Q: Which surface does this 94-residue minibinder cover on its target, a response regulatory domain-containing protein from Pseudomonadota?

Target: MKLVLIVEDEYGNAEVLQLLLEAEGYRVAVASNGKHALDILQTGEHPALILSDFMMPIMNGGEFGAVLKQDAALGQIPFVFMSGTSEDVVRRVFQGYDAFLVKPIELDSLLDVVKRLVEEGPQLQSSAERVEASTRQVLQGMRVPPRD

Starting binder: FSWDEVRRRGREFYEFVRRKSPRALRLFLRIIFFFFLNEDEIRRFRPFDDDFDEDDFDDLFERIYRRGGPDDRDRLLRRLLRLLDVLARMFRNR

Predicted structure:
């Protein structure tokens, strides 16, 4: 089973995400901020994907992402932001993420992004636009258009 | 599926988790809140657990339903059904 690292400072949100991803067949590790996440990454198994909030105390998601990118191995791990803040604001701080999910997160968008990035690996030059467009296409494809 | 059928399935699941434990009910509600409600709505419905009853559940689902316009109803129904499928797997594994 593939390991997903959740970086989320709100306990209730971390619990929801953990239980959801475990139900989908993933193993899950949880960190409460970027520094806690770095400690886990330096002493444990590397996850197949990191799912991180942006606004966090101690070390925010942008700072955490920047540190990861300095490491050759850790920088290769697919990195996904969850944020209520607009993507434009986030991109002014850090652009090294592979996908961006706007809160409140849609379930199918979350599951599709996680599955694709775990299976396909990171897109080092991929923009959030590219992953966002793929996610939108999947959501549109799940609609049942009127038949005629 | 009609709205009546989705609501019926949701209520059946609500009653299943309510009978299972107060913890199961809190988790179910937290998941619904996470995917469907904004912060203002969460504050109104932020359940303090043992007092969330069938009438509160009906009001929650009606509020979710009313957020979309008529053109969004089919999309909303599919999202609710998908969530119920995921919840069934989560509580089976537990």
């Amino acid at each position: 089973m593939k390991l997903v690292l959740i970086v989320e400072d709100e306990y209730g949100n971390a619990e929801v995400l953990q239980l959801l991803l475990e139900a989908e067949g993933y193993r899950v590790a949880v960190a409460s901020n970027g520094k806690h996440a770095l400690d886990i990454l330096q002493t444990g198994e590397h996850p197949a994907l990191i799912l991180s909030d942006f606004m966090m105390p101690i070390m925010n998601g942008g700072e955490f992402g920047a540190v990861l990118k300095q490491d050759a191995a850790l920088g290769q791990i697919p990195f996904v932001f969850m944020s209520g803040t607009s993507e434009d604001v986030v991109r002014r701080v850090f652009q090294g993420y592979d996908a961006f999910l706007v809160k409140p997160i849609e379930l199918d968008s979350l599951l599709d992004v996680v599955k694709r990035l775990v299976e396909e690996g990171p897109q080092l030059q991929s923009s959030a636009e590219r992953v966002e467009a793929s996610t939108r296409q999947v959501l549109q494809g799940m609609r049942v258009p009127p038949r005629d | 599926f009609s709205w009546d059928e989705v609501r019926r399935r949701g209520r059946e699941f609500y009653e299943f988790v309510r009978r299972k434990s107060p913890r199961a009910l809190r988790l179910f509600l937290r998941i619904i809140f996470f995917f469907f409600l904004n912060e203002d709505e969460i504050r109104r419905f932020r359940p303090f657990d043992d007092d969330f009853d069938e009438d509160d559940f009906d009001d929650l689902f009606e509020r979710i339903y009313r957020r979309g316009g008529p053109d969004d109803r089919d999309r909303l129904l599919r999202r609710l059904l998908r969530l119920l499928d995921v919840l069934a797997r989560m509580f089976r594994n537990r």

A: It covers a hydrophobic patch formed by the target's V16, L17, L19, L20, I105, L107 and L110, bordered by acidic E15, E24, E106 and D108. The binder meets it with its second and fifth helices. Every structure and binding effect here is computed, not measured.

Q: The first candidate has F to Y at position 35 and R to H at position 82. The binder's F35 sits against the target's L20, I105, E106, L107 and L110, while R82 forms a salt bridge with D108. What happens to affinity?

A: Predicted affinity falls sharply, and no reliable pose emerges. Burying a hydroxyl and giving up a positive charge could both be costly. The starting design remains the parent.

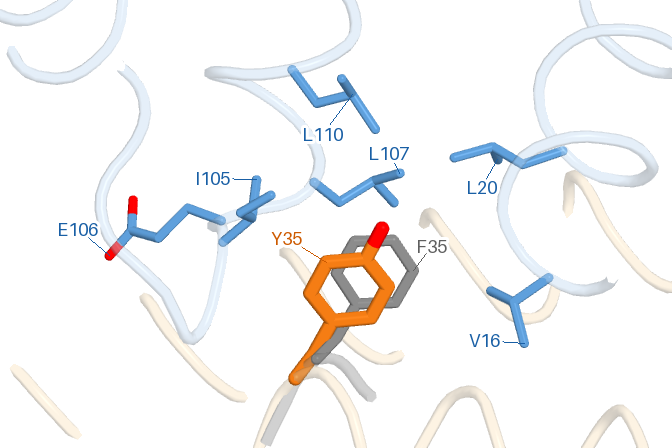
F to Y at position 35, overlaid on the earlier pose near L20, I105 and L107, with the old side chain gray, the new orange and target residues blue. Each close-up shows one of several predicted models, with close polar atoms joined by dashes; some don't hold up in repeat predictions, and the text doesn't count them.

Q: Would you expect R to E at position 75 and M to I at position 90 to help engagement? R75 pairs with the target's E106, and M90 rests on L19 and L20.

A: Yes, they should help, and this becomes the parent. E75 makes no lasting contact, while I90 keeps both leucines and adds A23. A better hydrophobic fit may outweigh the lost salt bridge, but neither mutation is tested alone.

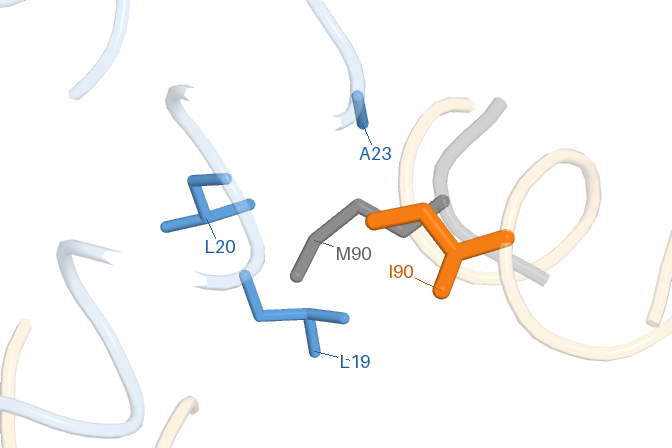
M to I at position 90, with the target's L19, L20 and A23.

Q: Weaker or stronger with L to V at position 29, R to Q at position 67 and G to P at position 69? None has a steady hold on the target.

A: Stronger, by prediction, so all three are kept. The new residues stay off the interface too. Proline might stiffen the binder's loop, but contacts don't explain the gain.

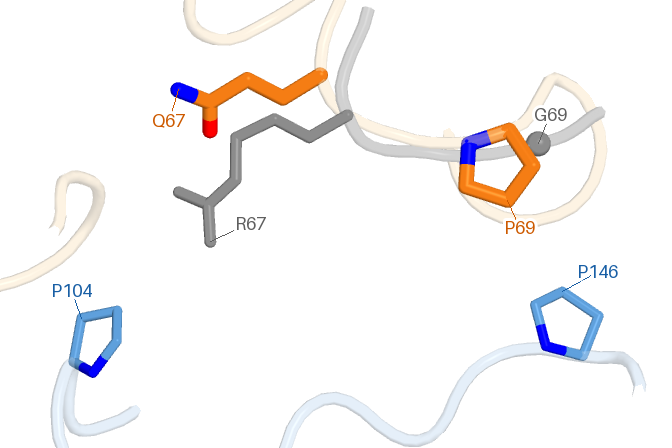
G to P at position 69 and R to Q at position 67, with the target's P104 and P146.

Q: How does F to W at position 36 affect recognition? F36, in the second helix, only grazes the target's P104.

A: Predicted recognition suffers, and the parent stands. W36 still only grazes P104, and the binder's I90 loses A23. The larger ring seems to add bulk without useful contact.

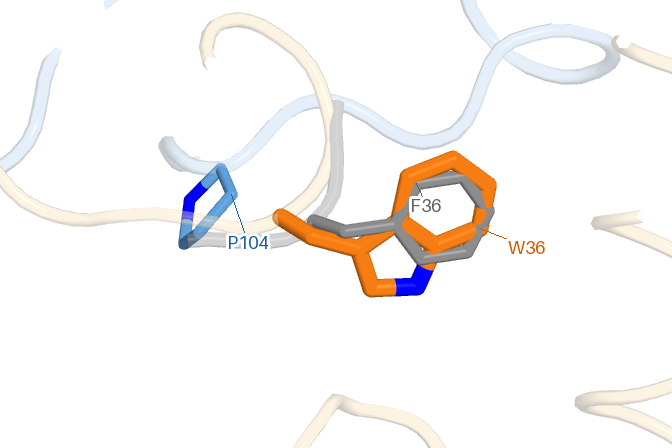
F to W at position 36, beside the target's P104.

Q: What do L to I at position 27, D to R at position 51 and D to E at position 72 do to affinity? Only L27 engages the target, at E15 and L19.

A: They leave predicted affinity about the same and are not kept. I27 holds the same partners, as suits a similar hydrophobic side chain. R51 and E72 stay clear, and I90 loses A23.

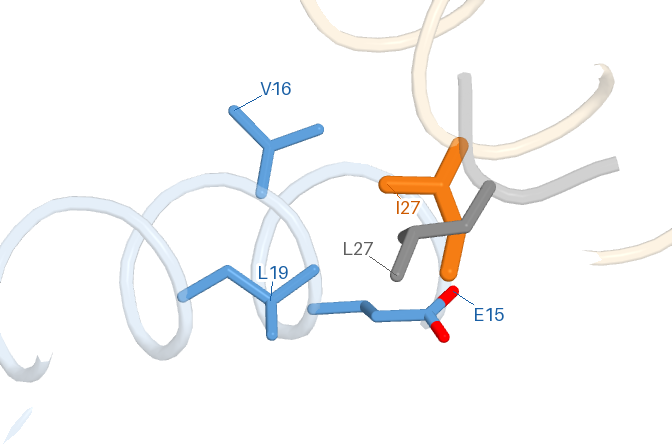
L to I at position 27, with the target's E15, V16 and L19.

Q: Should L to K at position 27, F to Y at position 35 and E to I at position 75 help engagement? L27 lies against E15 and L19, F35 against L20, L107 and L110, and E75 brushes the target's R143.

A: No, they should hinder it badly, so the parent stays. The complex cannot be placed with confidence. Lysine and tyrosine both bring polar groups to hydrophobic surface, a plausible cause, though their effects are inseparable.

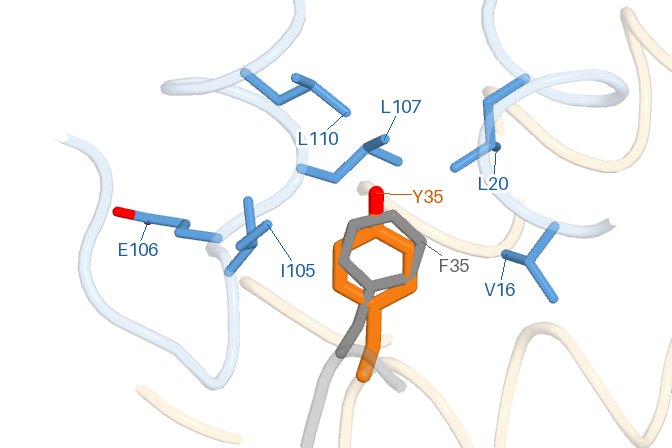
F to Y at position 35, among the target's V16, L20, I105, L107 and L110.

Q: Weaker or stronger with F to R at position 35 and R to E at position 82? These replace the ring among the target's leucines and the partner of its D108.

A: Much weaker in the prediction, with no trustworthy pose, and both are dropped. R35 would put a charge into the hydrophobic patch, and E82 would probably repel D108.

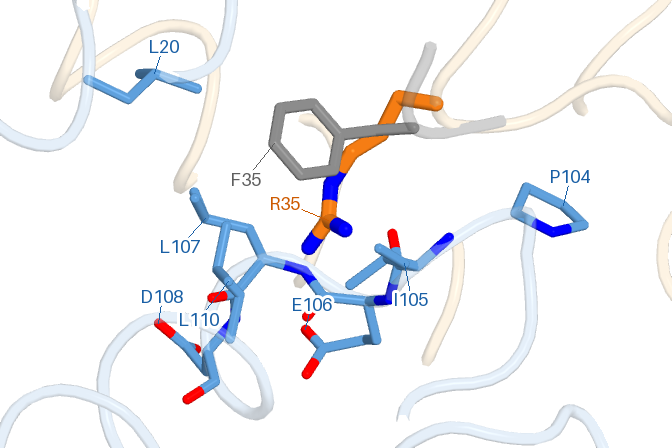
F to R at position 35, overlaid on the earlier pose near the target's L20, L107 and L110.

Q: How is recognition affected by L to S at position 27 and R to M at position 82? L27 covers E15 and L19, and R82 both touches and pairs with D108.

A: It is predicted to suffer, so the parent is unchanged. S27 hardly reaches its partners, M82 lies against L107 and D108 without a salt bridge, and I90 loses L19. Elsewhere, the binder's R30 pairs with E15, and its E39 pairs with K103 but nears the like-charged D53. Lost packing and the lost D108 pairing may both matter.

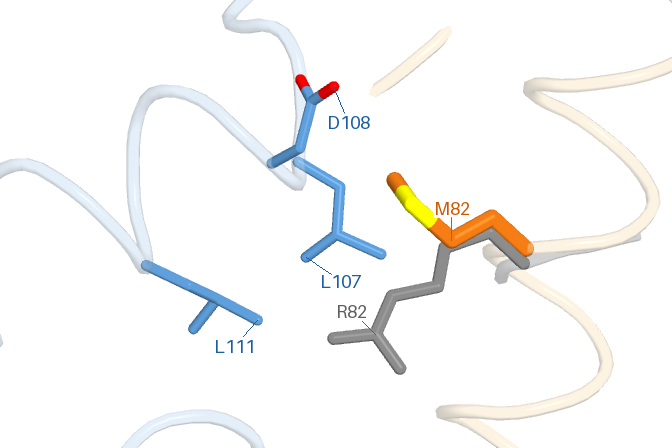
R to M at position 82, with the target's L107, D108 and L111.

Q: What does G to T at position 68, a loop residue off the interface, do to affinity?

A: It raises predicted affinity, giving a new parent. T68 has no steady target contact either, so the interface offers no explanation. Replacing glycine may restrain the loop.

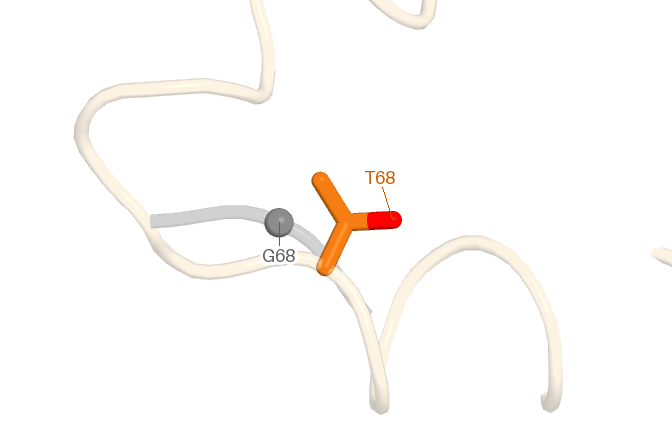
G to T at position 68, with no target residue near enough to show.

Q: Would L to I at position 27 and R to L at position 79 help engagement? L27 meets E15 and L19, and R79 leans on the target's E106.

A: No, they should hinder it severely, and neither is kept. I27 retains its partners and L79 touches E106 and D108, but the binder shifts. Its E75 approaches the like-charged E106, I90 loses A23, and R94 pairs with E22. Since I27 is tolerated in an earlier candidate, leucine against the acidic rim is the likelier culprit.

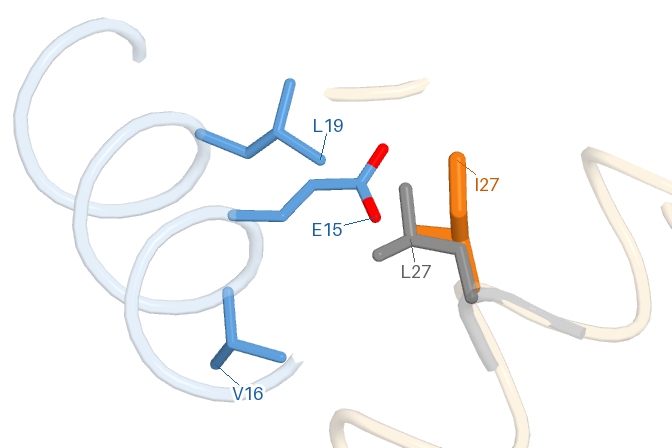
L to I at position 27, near the target's E15, V16 and L19.

Q: Weaker or stronger with only F to S at position 35? In this parent, F35 contacts L20, E106, L107 and L110.

A: Far weaker, as modelled, so F35 stays. Serine merely skims P104 and I105, and a new salt bridge from R79 to E106 doesn't compensate. This isolated mutation suggests that the ring's packing among the leucines is central.

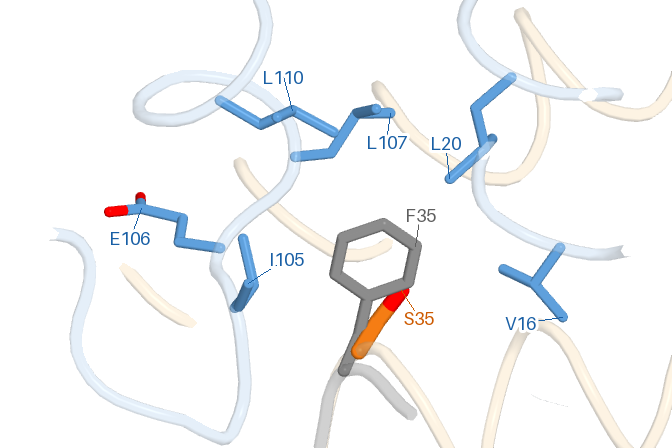
F to S at position 35, with the target's L20, E106, L107 and L110.

Q: How does I to A at position 31 affect recognition? I31, in the second helix, rests on the target's V16.

A: Predicted recognition improves, and this is the new parent. A31 still touches V16, and the binder's R30 gains a salt bridge with E10, although F34 loses V16 and F35 loses E106. A smaller side chain may let the helix settle more comfortably.

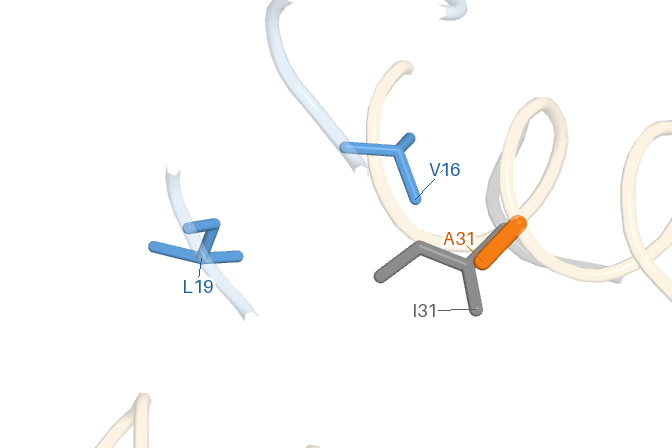
I to A at position 31, with the target's V16 and L19.

Q: What happens to affinity with W to L at position 3, Y to L at position 14 and D to S at position 85? None holds steady contact with the target.

A: Computed affinity hardly moves, and the parent stays. The replacements also lie off the interface, which may be why, though R30 picks up the target's N13 and V16.

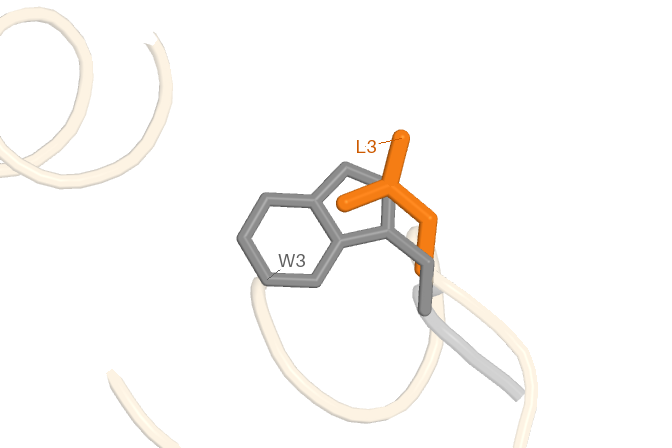
W to L at position 3, with no target residue in range.

Q: Would you expect A to W at position 31, where alanine touches V16, to help engagement?

A: No, it should hinder it, and A31 is retained. W31 reaches V16 and L20, and F34 and F35 gain V16. However, L27 loses V16, F35 loses L110 and I90 loses L19. The big ring probably displaces its neighbors, consistent with this spot preferring something small.

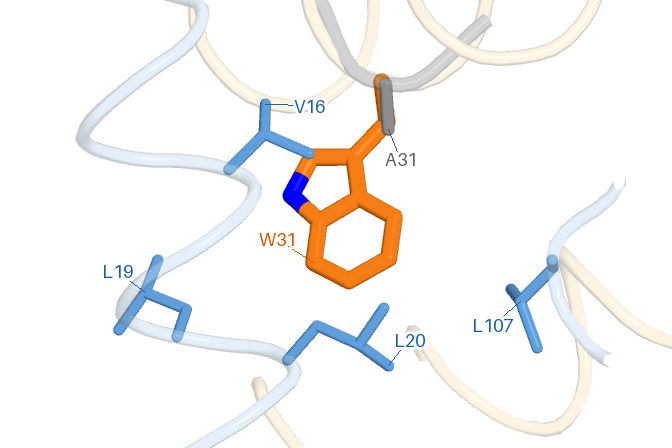
A to W at position 31, with the target's V16, L19, L20 and L107.

Q: Weaker or stronger with W to L at position 3, E to R at position 15 and R to F at position 63? These binder residues, in the first and fourth helices, are all off the interface.

A: Neither, according to the prediction, so none is adopted. The new side chains find no target partners, which probably explains why even a charge reversal is tolerated.

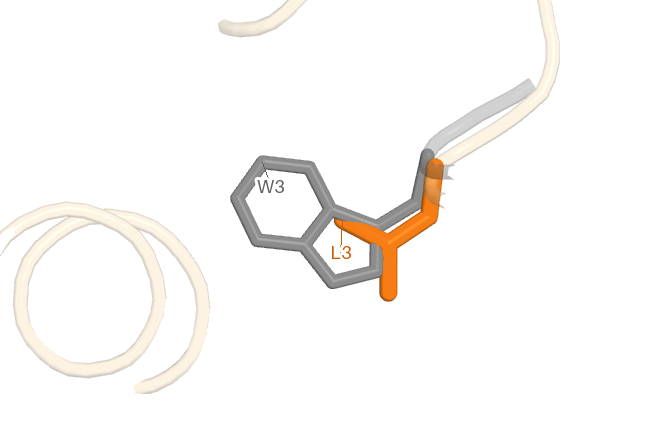
W to L at position 3, with the old binder overlaid on the new pose and no target residue nearby.

Q: What is the effect on recognition of L to Q at position 83? L83, in the fifth helix, only lightly touches the target's L107.

A: Predicted recognition suffers greatly, and L83 stays. Q83 contacts E106 and L107 and hydrogen-bonds to the L107 backbone, but the pose moves, bringing R30 and F35 onto V16 and F34 onto K103. Leucine may support the binder's helix packing in a way a polar amide cannot.

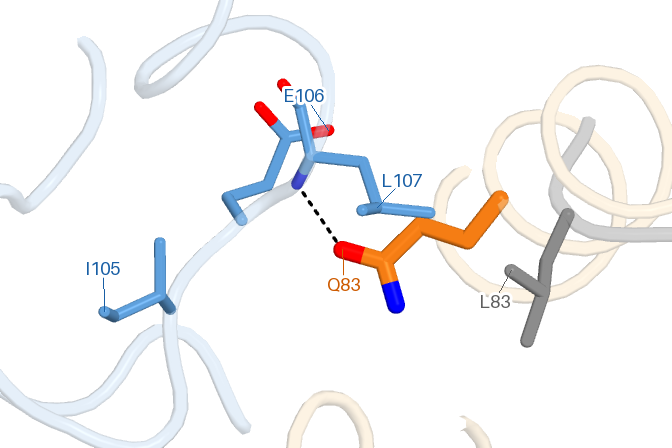
L to Q at position 83, with the target's I105, E106 and L107.

Q: What do F to V at position 48 and F to P at position 52 do to affinity? Both are loop residues without steady target contact.

A: They leave predicted affinity essentially alone and are not carried forward. Neither replacement engages the target. R30 loses its salt bridge with E10, suggesting that this pairing is dispensable.

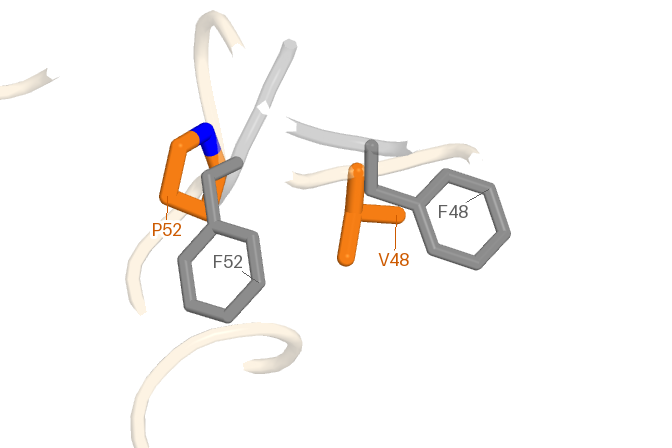
F to V at position 48 and F to P at position 52, with no target residue close by.

Q: Should F to Y at position 35 and L to A at position 37 help engagement? F35 nestles against L20, L107 and L110, while L37, in a loop, brushes P104.

A: No, they should hinder it greatly, and the parent stands. Y35 touches L20, I105 and L107 but not L110, and A37 still brushes P104. L27 loses V16, and R82 loses its packing against D108. Every candidate with Y35 fares badly, which points to the hydroxyl, although tyrosine is never tested alone.

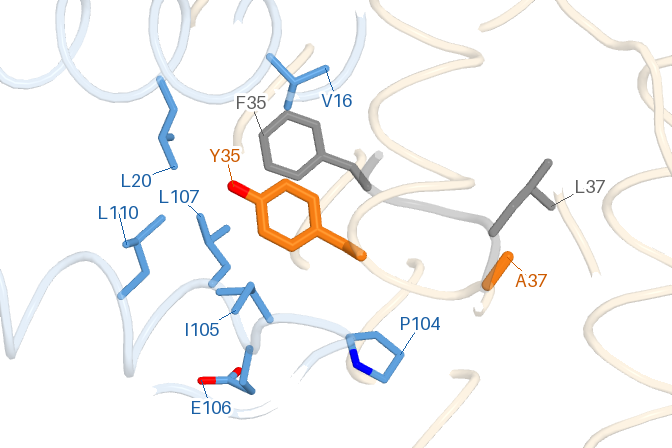
F to Y at position 35 and L to A at position 37, with the target's L20, P104, I105, L107 and L110.

Q: Which design is best overall?

A: The parent that gains A31, which also carries V29, Q67, T68, P69, E75 and I90. It is predicted to bind far better than the start, with a confidently modelled interface.

Final binder: FSWDEVRRRGREFYEFVRRKSPRALRLFVRAIFFFFLNEDEIRRFRPFDDDFDEDDFDDLFERIYRQTPPDDRDELLRRLLRLLDVLARIFRNR

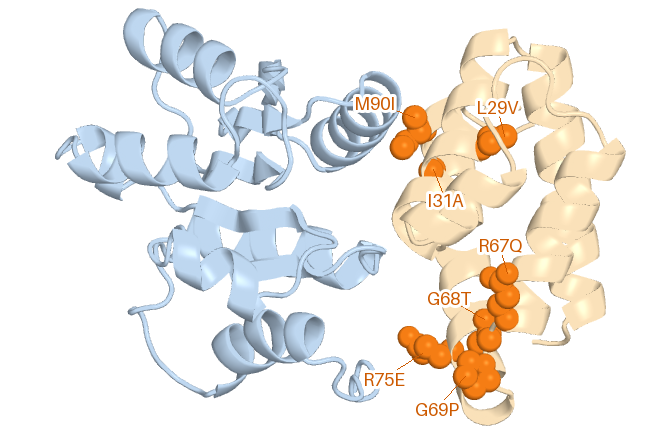
The final complex, with the target pale blue, the binder pale orange and side chains that differ from the start as orange spheres.

Q: What does this target want from a binder?

A: The predictions favor a hydrophobic center with a positive rim. The binder's F35 fits against the target's L20, L107 and L110, flanked by F34 on N13, L17 and I105, V86 on L107, and I90 on L19 and A23. Position 27 suits leucine or isoleucine, position 31 favors a small alanine against V16, and position 83 is best left as leucine.

Around the edge, the binder's R23 and R26 pair with the target's E15, R30 with E10 and R82 with D108, while R79 lies against E106. Candidates that replace R79 or R82 all fare worse, though always alongside other mutations.

The predictions argue against polar or charged side chains at position 35, tryptophan at 31 or 36, and glutamine at 83, even though it adds a hydrogen bond.